Reading a Nanobody Interface on a RinA-Family Phage Activator

The target is a phage transcriptional activator of the RinA family from Clostridium, and the sequence shown may be only one domain of it. The surface the binder covers is mostly helical. Its greasy part includes Y17, L88, A89, I100 and I104. Around these sit charged residues of both signs: D85, D93 and E105 are acidic, while K21, R86, R96, K97 and the loop residue K107 are basic. A binder here needs side chains that can lie against the greasy patches and others that can answer the charges.

Target: MNRYTQEQQIAEWLREYNSYKAGIENLTETLNDLSEEGLGINYDKDPSGPTNKFNSRVENVVIKIDKLNIKHRIKIMTNIVNSVDRALASLTDIQRKIIISRCIEGKYYYQFCYQLCISERTARRIKKEALHQMSIVIFGKE

The binder is a nanobody, a single antibody domain that reaches its target mainly through three loops, CDR1, CDR2 and CDR3. Residues are numbered straight along each chain as shown, not by an antibody scheme.

Starting design: DVQLQESGGGLVQAGGSLRLSCAASGSIFGFFIVGWWRQAPGKEREFVARITGSSITELADSVKGRFTISIDSAENTLALQMNRLKPEDTAVYYCFASTSEDYWGQGTQVTVSS

The predicted pose of the binder on its target:
């Protein structure tokens, strides 16, 4: 993956950064709910009879598969968030403010350049330098 | 508007400990950076500790091994545990939080007597 494609991937992760964090929370709650359901709620509905025995066994396998899928999704999203966090920590204060404002919060340059006392042209240059630094942290040097 | 309120400052003897807390009006996890800065009389405000993205912890060299920064999710507070305090730790300690904008607390005085 070349440097341009790496920086585009980071920009996509930054756009979804808050969604990944919220998703991790939601999936963690879902995983906890499935653990509680595994303690009895679905098993109490139809515990008797041969057909219910086979359906209960299939339902237990489905719950286990769902838990594994949820754990995998949490791991993927957590790895992305942690990679972005390490990259953000590597930036200068002005680089970080530009990345947060432009790439995570989606603000237009006129909404934050004035507060930083820089031109839009300067902010675009610093953003590019910041994405390059982040790509080194996340993907390593070429 | 974001409001940050520090507590836990005070007078302590050298070698003692203090725990500072900072309460935020919104979720503490809504900030990209949370941390502590301090300012001694006649000096510039200096970095003490911060957490970036809820997981990346950084401490100033002068406090490494003595101070610990943490987030208490149940209380929605940022904490600074200060152990083995020295007279040179005497300062006003400011809670800091940042999104695209910076927010500062009012400060809490920490005084370490010899």
């Amino acid at each position: 993956m070349n440097r341009y494609t790496q920086e585009q991937q980071i920009a996509e992760w930054l756009r979804e950064y808050n969604s990944y964090k919220a998703g991790i929370e939601n999936l963690t709650e879902t995983l906890n709910d499935l653990s509680e359901e595994g303690l009895g709620i679905n098993y109490d509905k139809d515990p008797s009879g041969p057909t219910n025995k086979f359906n209960s066994r299939v339902e237990n396998v489905v719950i286990k598969i769902d838990k594994l899928n949820i754990k995998h999704r949490i791991k993927i999203m957590t790895n992305i968030v942690n990679s972005v966090d390490r990259a953000l920590a590597s930036l200068t204060d002005i680089q970080r403010k530009i990345i947060i404002s432009r790439c995570i919060e989606g603000k237009y340059y006129y909404q934050f350049c004035y507060q930083l006392c820089i031109s839009e042209r300067t902010a675009r240059r610093i953003k590019k330098e910041a994405l390059h630094q982040m790509s080194i942290v996340i993907f390593g040097k070429e | 508007d974001v409001q940050l309120q520090e507590s836990g400052g005070g007078l302590v003897q050298a070698g003692g400990s203090l725990r500072l807390s900072c309460a935020a009006s919104g979720s503490i996890f809504g900030f990209f950076i949370v941390g502590w800065w301090r300012q001694a009389p006649g000096k510039e405000r200096e970095f003490v500790a911060r957490i970036t993205g809820s997981s990346i912890t950084e401490l100033a060299d002068s406090v490494k091994g003595r101070f610990t920064i943490s987030i208490d999710s149940a209380e929605n507070t940022l904490a600074l545990q200060m152990n083995r305090l020295k007279p040179e730790d005497t300062a006003v300690y400011y809670c800091f939080a940042s999104t695209s904008e910076d927010y500062w607390g009012q400060g809490t005085q920490v005084t370490v007597s010899s």

Every verdict on binding below was read from a computed prediction of the interface, and the structures are models too; nothing was measured. Whether any of these designs really binds is unknown.

In the starting model, CDR1 placed F32 against Y17, I100 and I104 of the target, and I33 against R96. The backbone of F29 hydrogen-bonded to K21. In CDR2, T52 touched L88 and A89, I56 lay over D85, R86 and A89, and R50 sat near R96, a residue of the same charge. In CDR3, S100 hydrogen-bonded to E105 and K107, and D102 formed a salt bridge with K97. Each step below made one swap in the current lead, which began as this design.

Step 1. Introduced into the binder, G to R at position 30 gave a predicted affinity that was compromised, so the starting design stayed the current lead. G30 is in CDR1, and it had no lasting contact with the target. The swap put a long, positively charged side chain where there had been none, and the model did not settle on a dependable placement for the binder. The likely difficulty was fitting in that bulk and charge, but without a trustworthy pose this remains an inference.

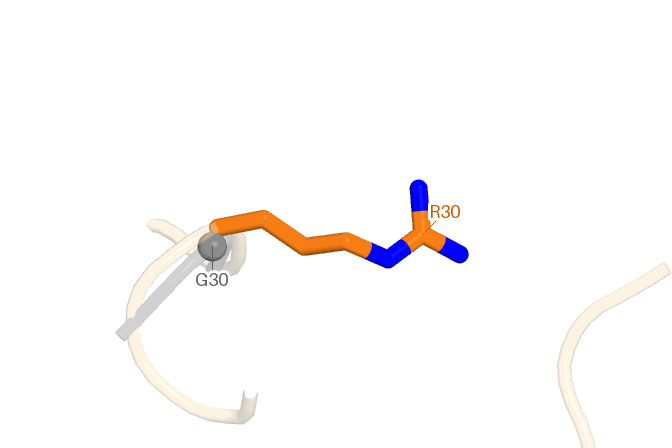
G to R at position 30 of the binder, with the old side chain in gray and the new one in orange; target residues would be blue, but none is close enough to be drawn. Each close-up shows one of several predicted models, with close polar atoms joined by dashes; a bond that most other predictions lack is treated as absent in the text.

Step 2. Our calculations indicated that F to T at position 32 was roughly neutral toward complex formation with the target, and the current lead did not change. F32, in CDR1, had rested on the target's Y17, I100 and I104. The smaller T32 kept only I100. Losing an aromatic ring and two greasy neighbors would often be costly, yet little changed in the prediction. Perhaps those two contacts contributed little in this version of the binder.

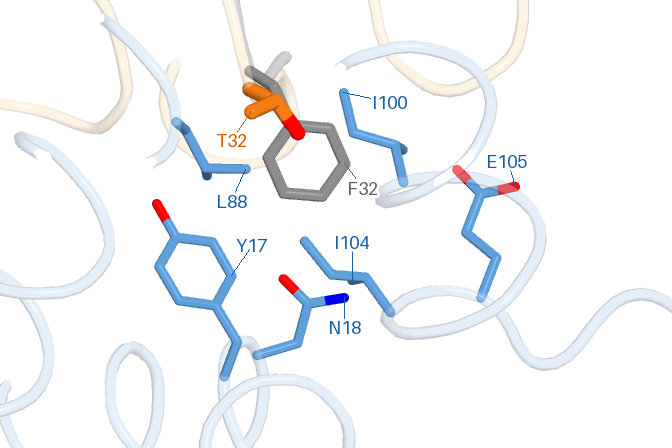
F to T at position 32 of the binder, shown with target residues Y17, L88, I100 and I104 among those nearby.

Step 3. Against the target, the form with F to S at position 29 was predicted to perform better than the running best, and it became the current lead. This CDR1 residue met the target through its backbone, which hydrogen-bonded to K21. The bond was still there with S29, as a backbone contact can survive a change of side chain. The listed contacts therefore don't explain the gain. One possibility is that a small polar side chain suited this spot better than a large greasy ring that had no listed partner on the target.

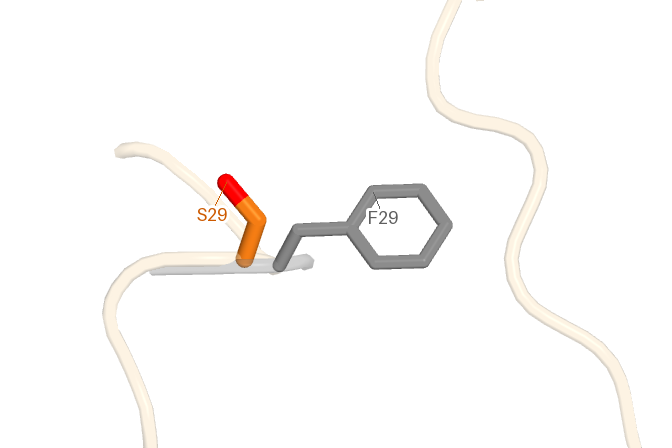
F to S at position 29 of the binder, with no target residue close enough to be drawn.

Step 4. F to M at position 32 was expected to leave binding about as it was, and the current lead stayed in place. In that lead, F32 lay against the target's D85, L88, R96 and I100. M32 shifted toward Y17, I100 and I104. Elsewhere, T52 touched L88, while S98 and the backbone of S100 each gained a hydrogen bond to K97. The new contacts brought no clear predicted benefit. Methionine is greasy and flexible, so it could plausibly stand in for phenylalanine by finding other greasy neighbors.

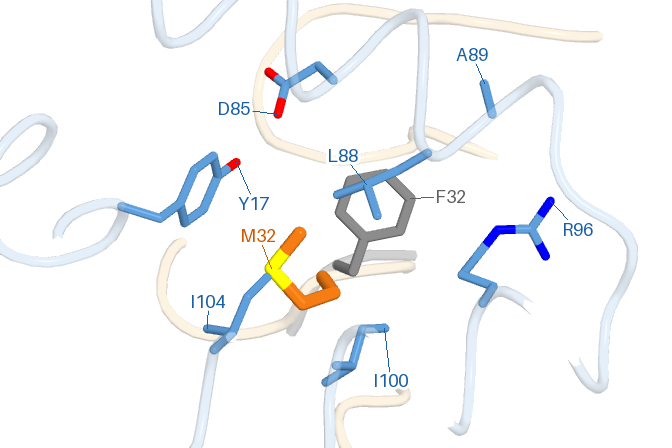
F to M at position 32 of the binder, shown with target residues Y17, D85, L88, R96, I100 and I104 among those nearby.

Step 5. What I to Y at position 33 was predicted to do to binding was weaken it, by a large margin, so the current lead was kept. I33, in CDR1, had rested on R96 of the target. With Y33 the model gave no placement that could be relied on, so there are no new contacts to interpret. Tyrosine is larger than isoleucine and carries a polar hydroxyl; either feature might have been hard to accommodate in this version of the binder.

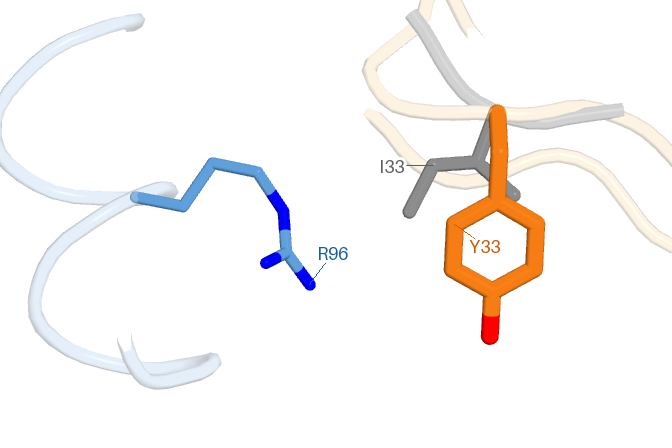
I to Y at position 33 of the binder, with the variant laid onto the earlier design's pose, beside target residue R96.

Step 6. With E to S at position 101 in place, the binder was predicted to outperform the running best, and this version became the current lead. E101, in CDR3, had hydrogen-bonded to Q115 of the target. The shorter S101 only grazed that residue. On contacts alone this looks like a loss, so they don't explain the improvement. The most that can be inferred is that the bond to Q115 was not essential to the predicted interface.

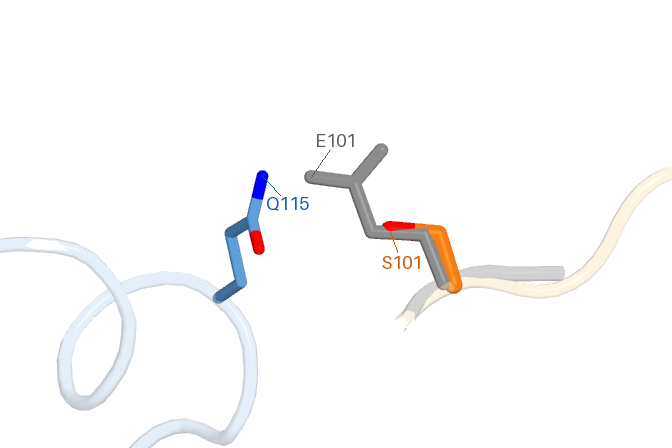
E to S at position 101 of the binder, beside target residue Q115.

Step 7. Introduced into the binder, S to G at position 55 gave a predicted affinity that was compromised, and the current lead held. S55, in CDR2, had made slight contact with the target's N82 and D85. G55 had no lasting contact, as expected of a residue without a side chain. T52 also lost its hold on A89, and R50 came close to the like-charged R96. S100 did gain contact with S101, but this did not rescue the prediction. Glycine also makes a loop more flexible, which may have contributed.

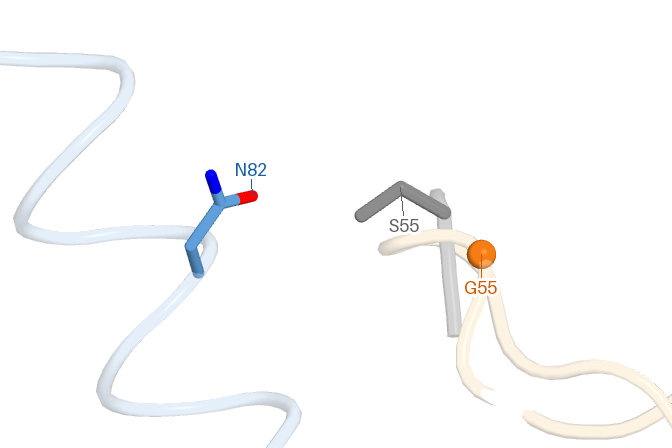
S to G at position 55 of the binder, beside target residue N82.

Step 8. Our calculations indicated that S to Y at position 100 strongly disfavored complex formation with the target, so the current lead was unchanged. S100, in CDR3, had hydrogen-bonded to E105 of the target. Y100 still has a hydroxyl, but it sits at the end of a bulky aromatic ring. The model found no pose worth trusting. Size is the likeliest obstacle, since a small residue had fitted here.

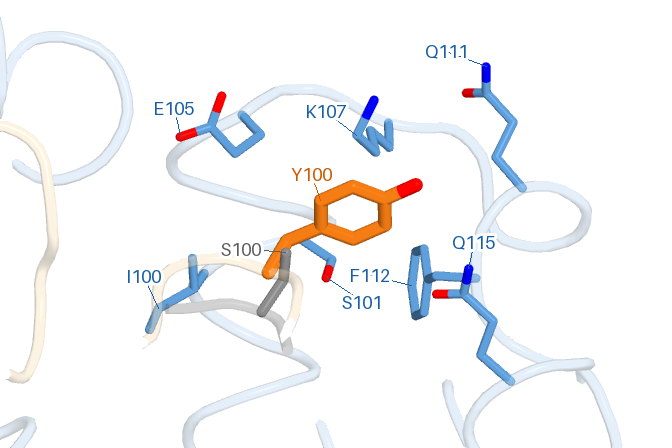
S to Y at position 100 of the binder, shown with target residues I100, S101, E105 and K107 among those nearby.

Step 9. Against the target, the form with I to V at position 56 was predicted to perform worse than the running best, and the current lead stayed. I56, in CDR2, had covered D85 and R86 of the target. V56 covered both and reached A89 as well. R50 gained a hydrogen bond to the backbone of A89 but also came near R96, which shares its charge. F32 exchanged D85 for Y17. Most of these changes look favorable, so the contacts don't account for the result. Valine is slightly smaller than isoleucine and may have filled the space less well.

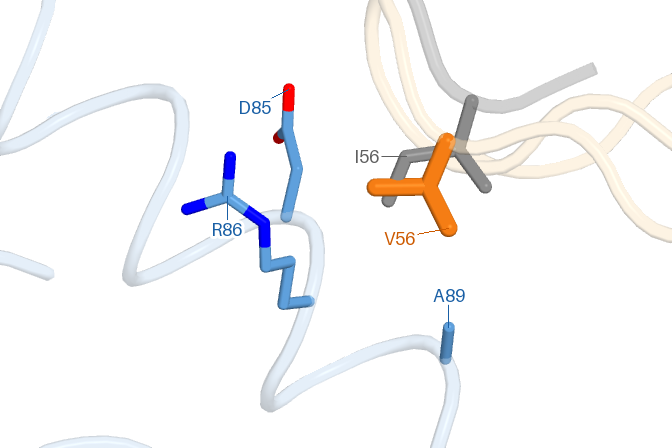
I to V at position 56 of the binder, beside target residues D85, R86 and A89.

Step 10. I to Y at position 33 was tried again, now in a lead that also carried S101, and this time it was expected to improve binding by a large margin. It became the current lead. I33 had only skimmed R96 of the target, whereas Y33 lay firmly against it. R50 formed a salt bridge with D93, though it also sat near R96, and I56 gained A89 as T52 lost it. An aromatic ring can pack well against a positively charged arginine, which may explain part of the gain. The same swap had fared badly in step 5. The two backgrounds differed only at position 101, so the effect of Y33 appears to depend on its context, though the contacts don't show how.

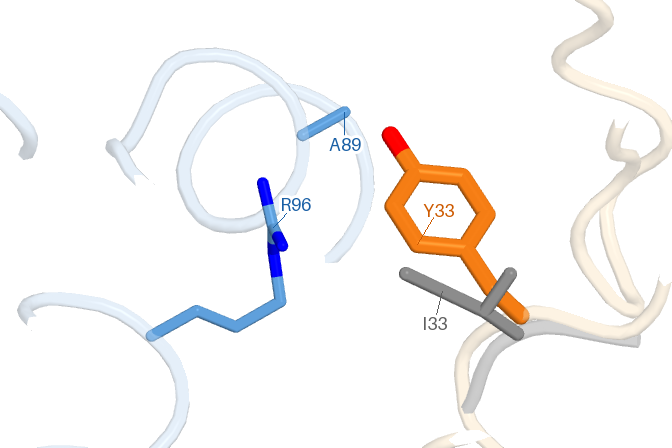
I to Y at position 33 of the binder, beside target residues A89 and R96.

Step 11. What R to I at position 50 was predicted to do to binding was weaken it severely, and the current lead was retained. R50, in CDR2, had formed the salt bridge with D93 of the target while sitting near the like-charged R96. I50 has no charge and cannot pair with D93. The model no longer offered a reliable pose. Losing the salt bridge is the simplest explanation, and it seems to have outweighed any relief from the repulsion near R96.

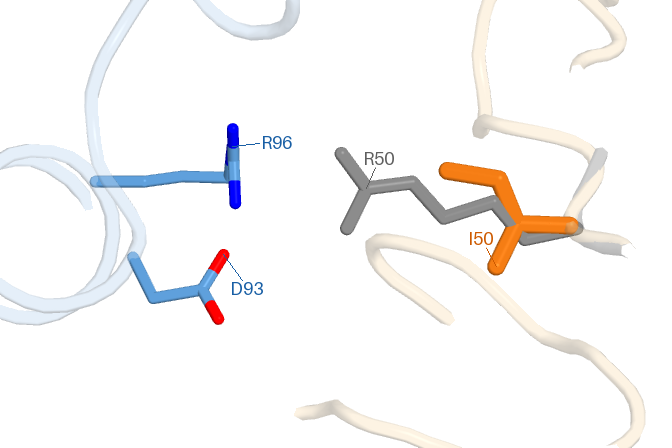
R to I at position 50 of the binder, with the variant laid onto the earlier design's pose, beside target residues D93 and R96.

Step 12. With Y to L at position 33 in place, the binder was predicted to fall far short of the running best, so the current lead remained. Y33 had packed against R96 of the target, while L33 only brushed it. R50 lost its salt bridge with D93, S54 lost a hydrogen bond to D85, and I56 lost A89. T52 regained A89, a small return. Leucine is greasy but has no aromatic ring to lay against the arginine, which fits the weaker contact.

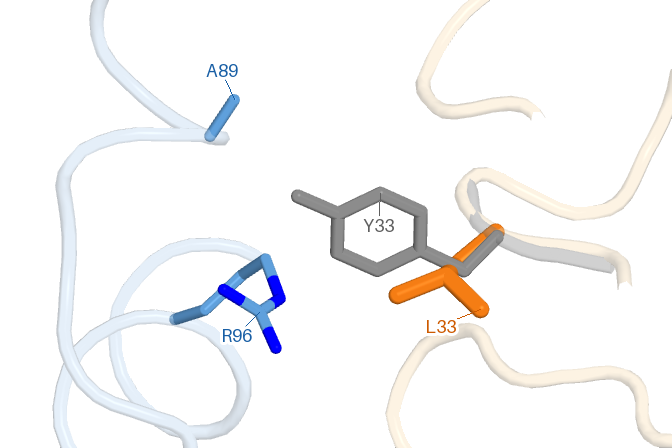
Y to L at position 33 of the binder, beside target residues A89 and R96.

Step 13. Introduced into the binder, S to R at position 98 gave a predicted affinity that was badly compromised, and the current lead stood. S98, in CDR3, had lightly touched K97 of the target. R98 would bring a second positive charge toward that lysine, and the model reached no dependable placement. Repulsion between like charges is a reasonable inference, with the added bulk a possible contributor.

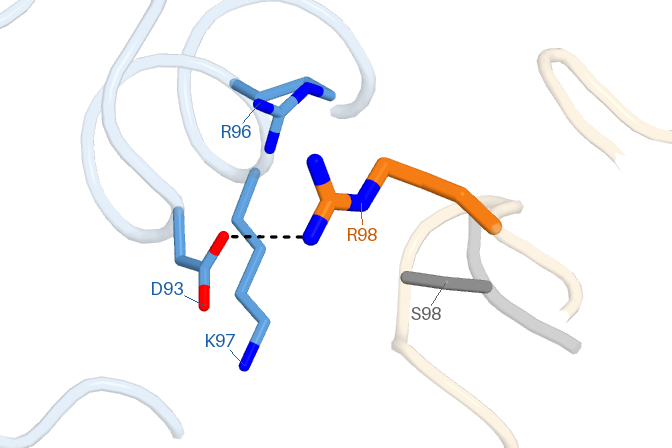
S to R at position 98 of the binder, beside target residues D93, R96 and K97.

Step 14. Our calculations indicated that F to W at position 32 strongly disfavored complex formation with the target, and the current lead was kept. F32 had rested on the target's D85, L88, A89 and R96. W32 held the last three and exchanged D85 for I100, so its own contacts looked healthy. The losses lay elsewhere: Y33 left R96, R50 lost its salt bridge with D93, and I56 left A89. Tryptophan's greater size may have pushed these neighbors out of place.

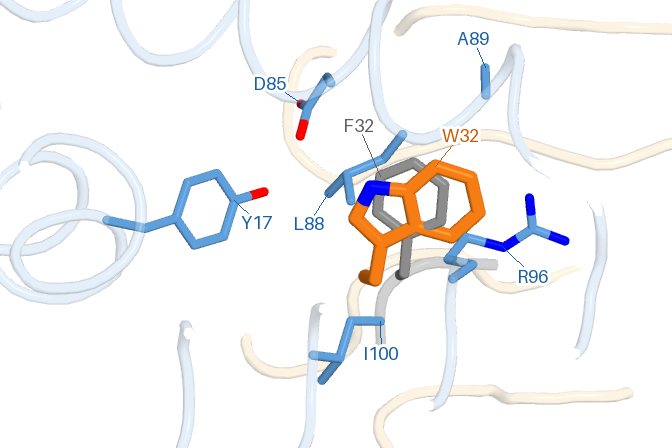
F to W at position 32 of the binder, shown with target residues D85, L88, A89, R96 and I100 among those nearby.

Step 15. Against the target, the form with S to T at position 100 was predicted to perform worse than the running best, so the current lead did not change. S100 had touched S101 of the target and hydrogen-bonded to E105. T100 kept S101 and gained I100, but lost the bond to E105. F32 also gained I100, while the backbone bond from S29 to K21 and the contact between I56 and A89 disappeared. Threonine keeps the hydroxyl but adds a methyl group, and even that small increase in size may have been unwelcome.

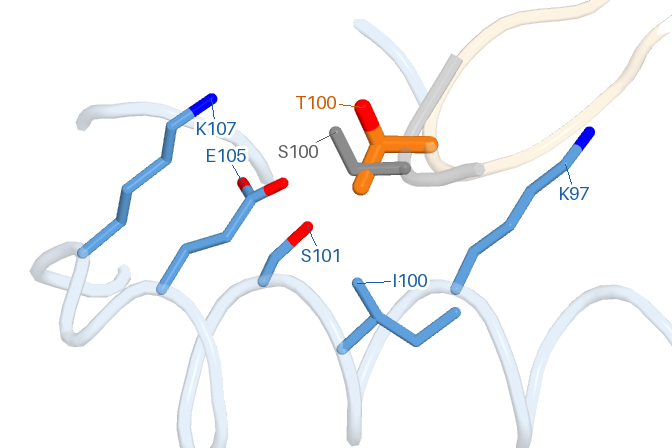
S to T at position 100 of the binder, shown with target residues I100, S101 and E105 among those nearby.

Step 16. Y to K at position 33 was expected to weaken binding greatly, leaving the current lead as it was. Y33 had packed against R96 of the target. K33 replaced the aromatic ring with a flexible chain bearing the same charge as that arginine, and no trustworthy pose emerged. Repulsion between the two positive charges is the likely reason.

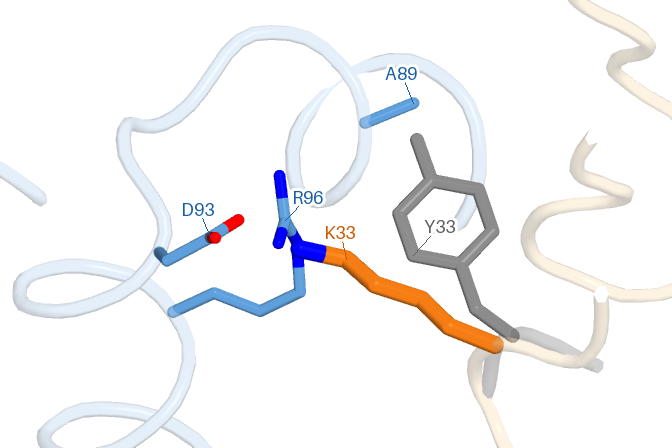
Y to K at position 33 of the binder, with the variant laid onto the earlier design's pose, beside target residues A89, D93 and R96.

The best design overall was therefore the lead from step 10, which carries F to S at position 29, I to Y at position 33 and E to S at position 101. It was predicted to bind far better than the starting design, and its modelled interface is a confident one.

Final design: DVQLQESGGGLVQAGGSLRLSCAASGSISGFFYVGWWRQAPGKEREFVARITGSSITELADSVKGRFTISIDSAENTLALQMNRLKPEDTAVYYCFASTSSDYWGQGTQVTVSS

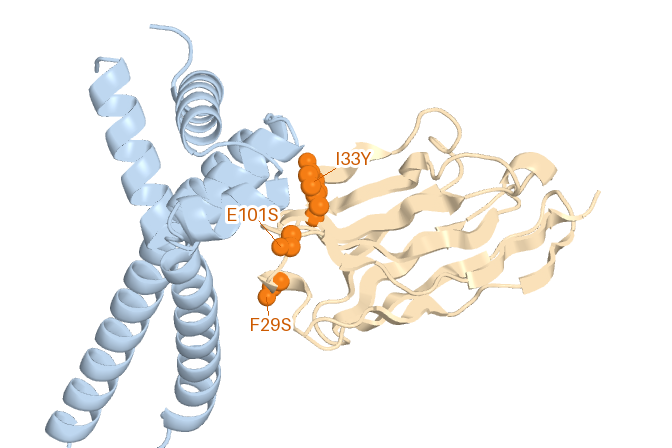
The whole final complex, with the target in pale blue, the binder in pale orange and the side chains that differ from the start as orange spheres.

What does this target want from a binder? The predictions favor an aromatic residue at position 33, lying against R96 of the target. In the final background, leucine and lysine there both fared far worse than tyrosine. The caution is that tyrosine itself did badly before S101 was present, so this preference should not be assumed to hold in every background.

Position 50 favors a positive charge that can pair with D93, even with R96 close by. At position 56, isoleucine was preferred to valine, over D85, R86 and A89. At position 32, phenylalanine, threonine and methionine were predicted to be about equal in earlier leads, while tryptophan did badly in the final one. A side chain no larger than phenylalanine looks the safer choice.

CDR3 favors small residues where it was tested. Serine at position 100 can reach E105 and S101, and both larger replacements were predicted to be worse. Position 98 should not carry a positive charge toward K97. Serine at position 101 was preferred to glutamate, for reasons the contacts don't reveal. D102 keeps a salt bridge with K97 in the final model, but no swap tested it.

In the rest of the loops, the predictions favor serine at positions 29 and 55 over the alternatives tried, and glycine over arginine at position 30. Overall, they advise against extra positive charge near R96 and K97 unless it has an acidic partner, and against added bulk where a small side chain already fits.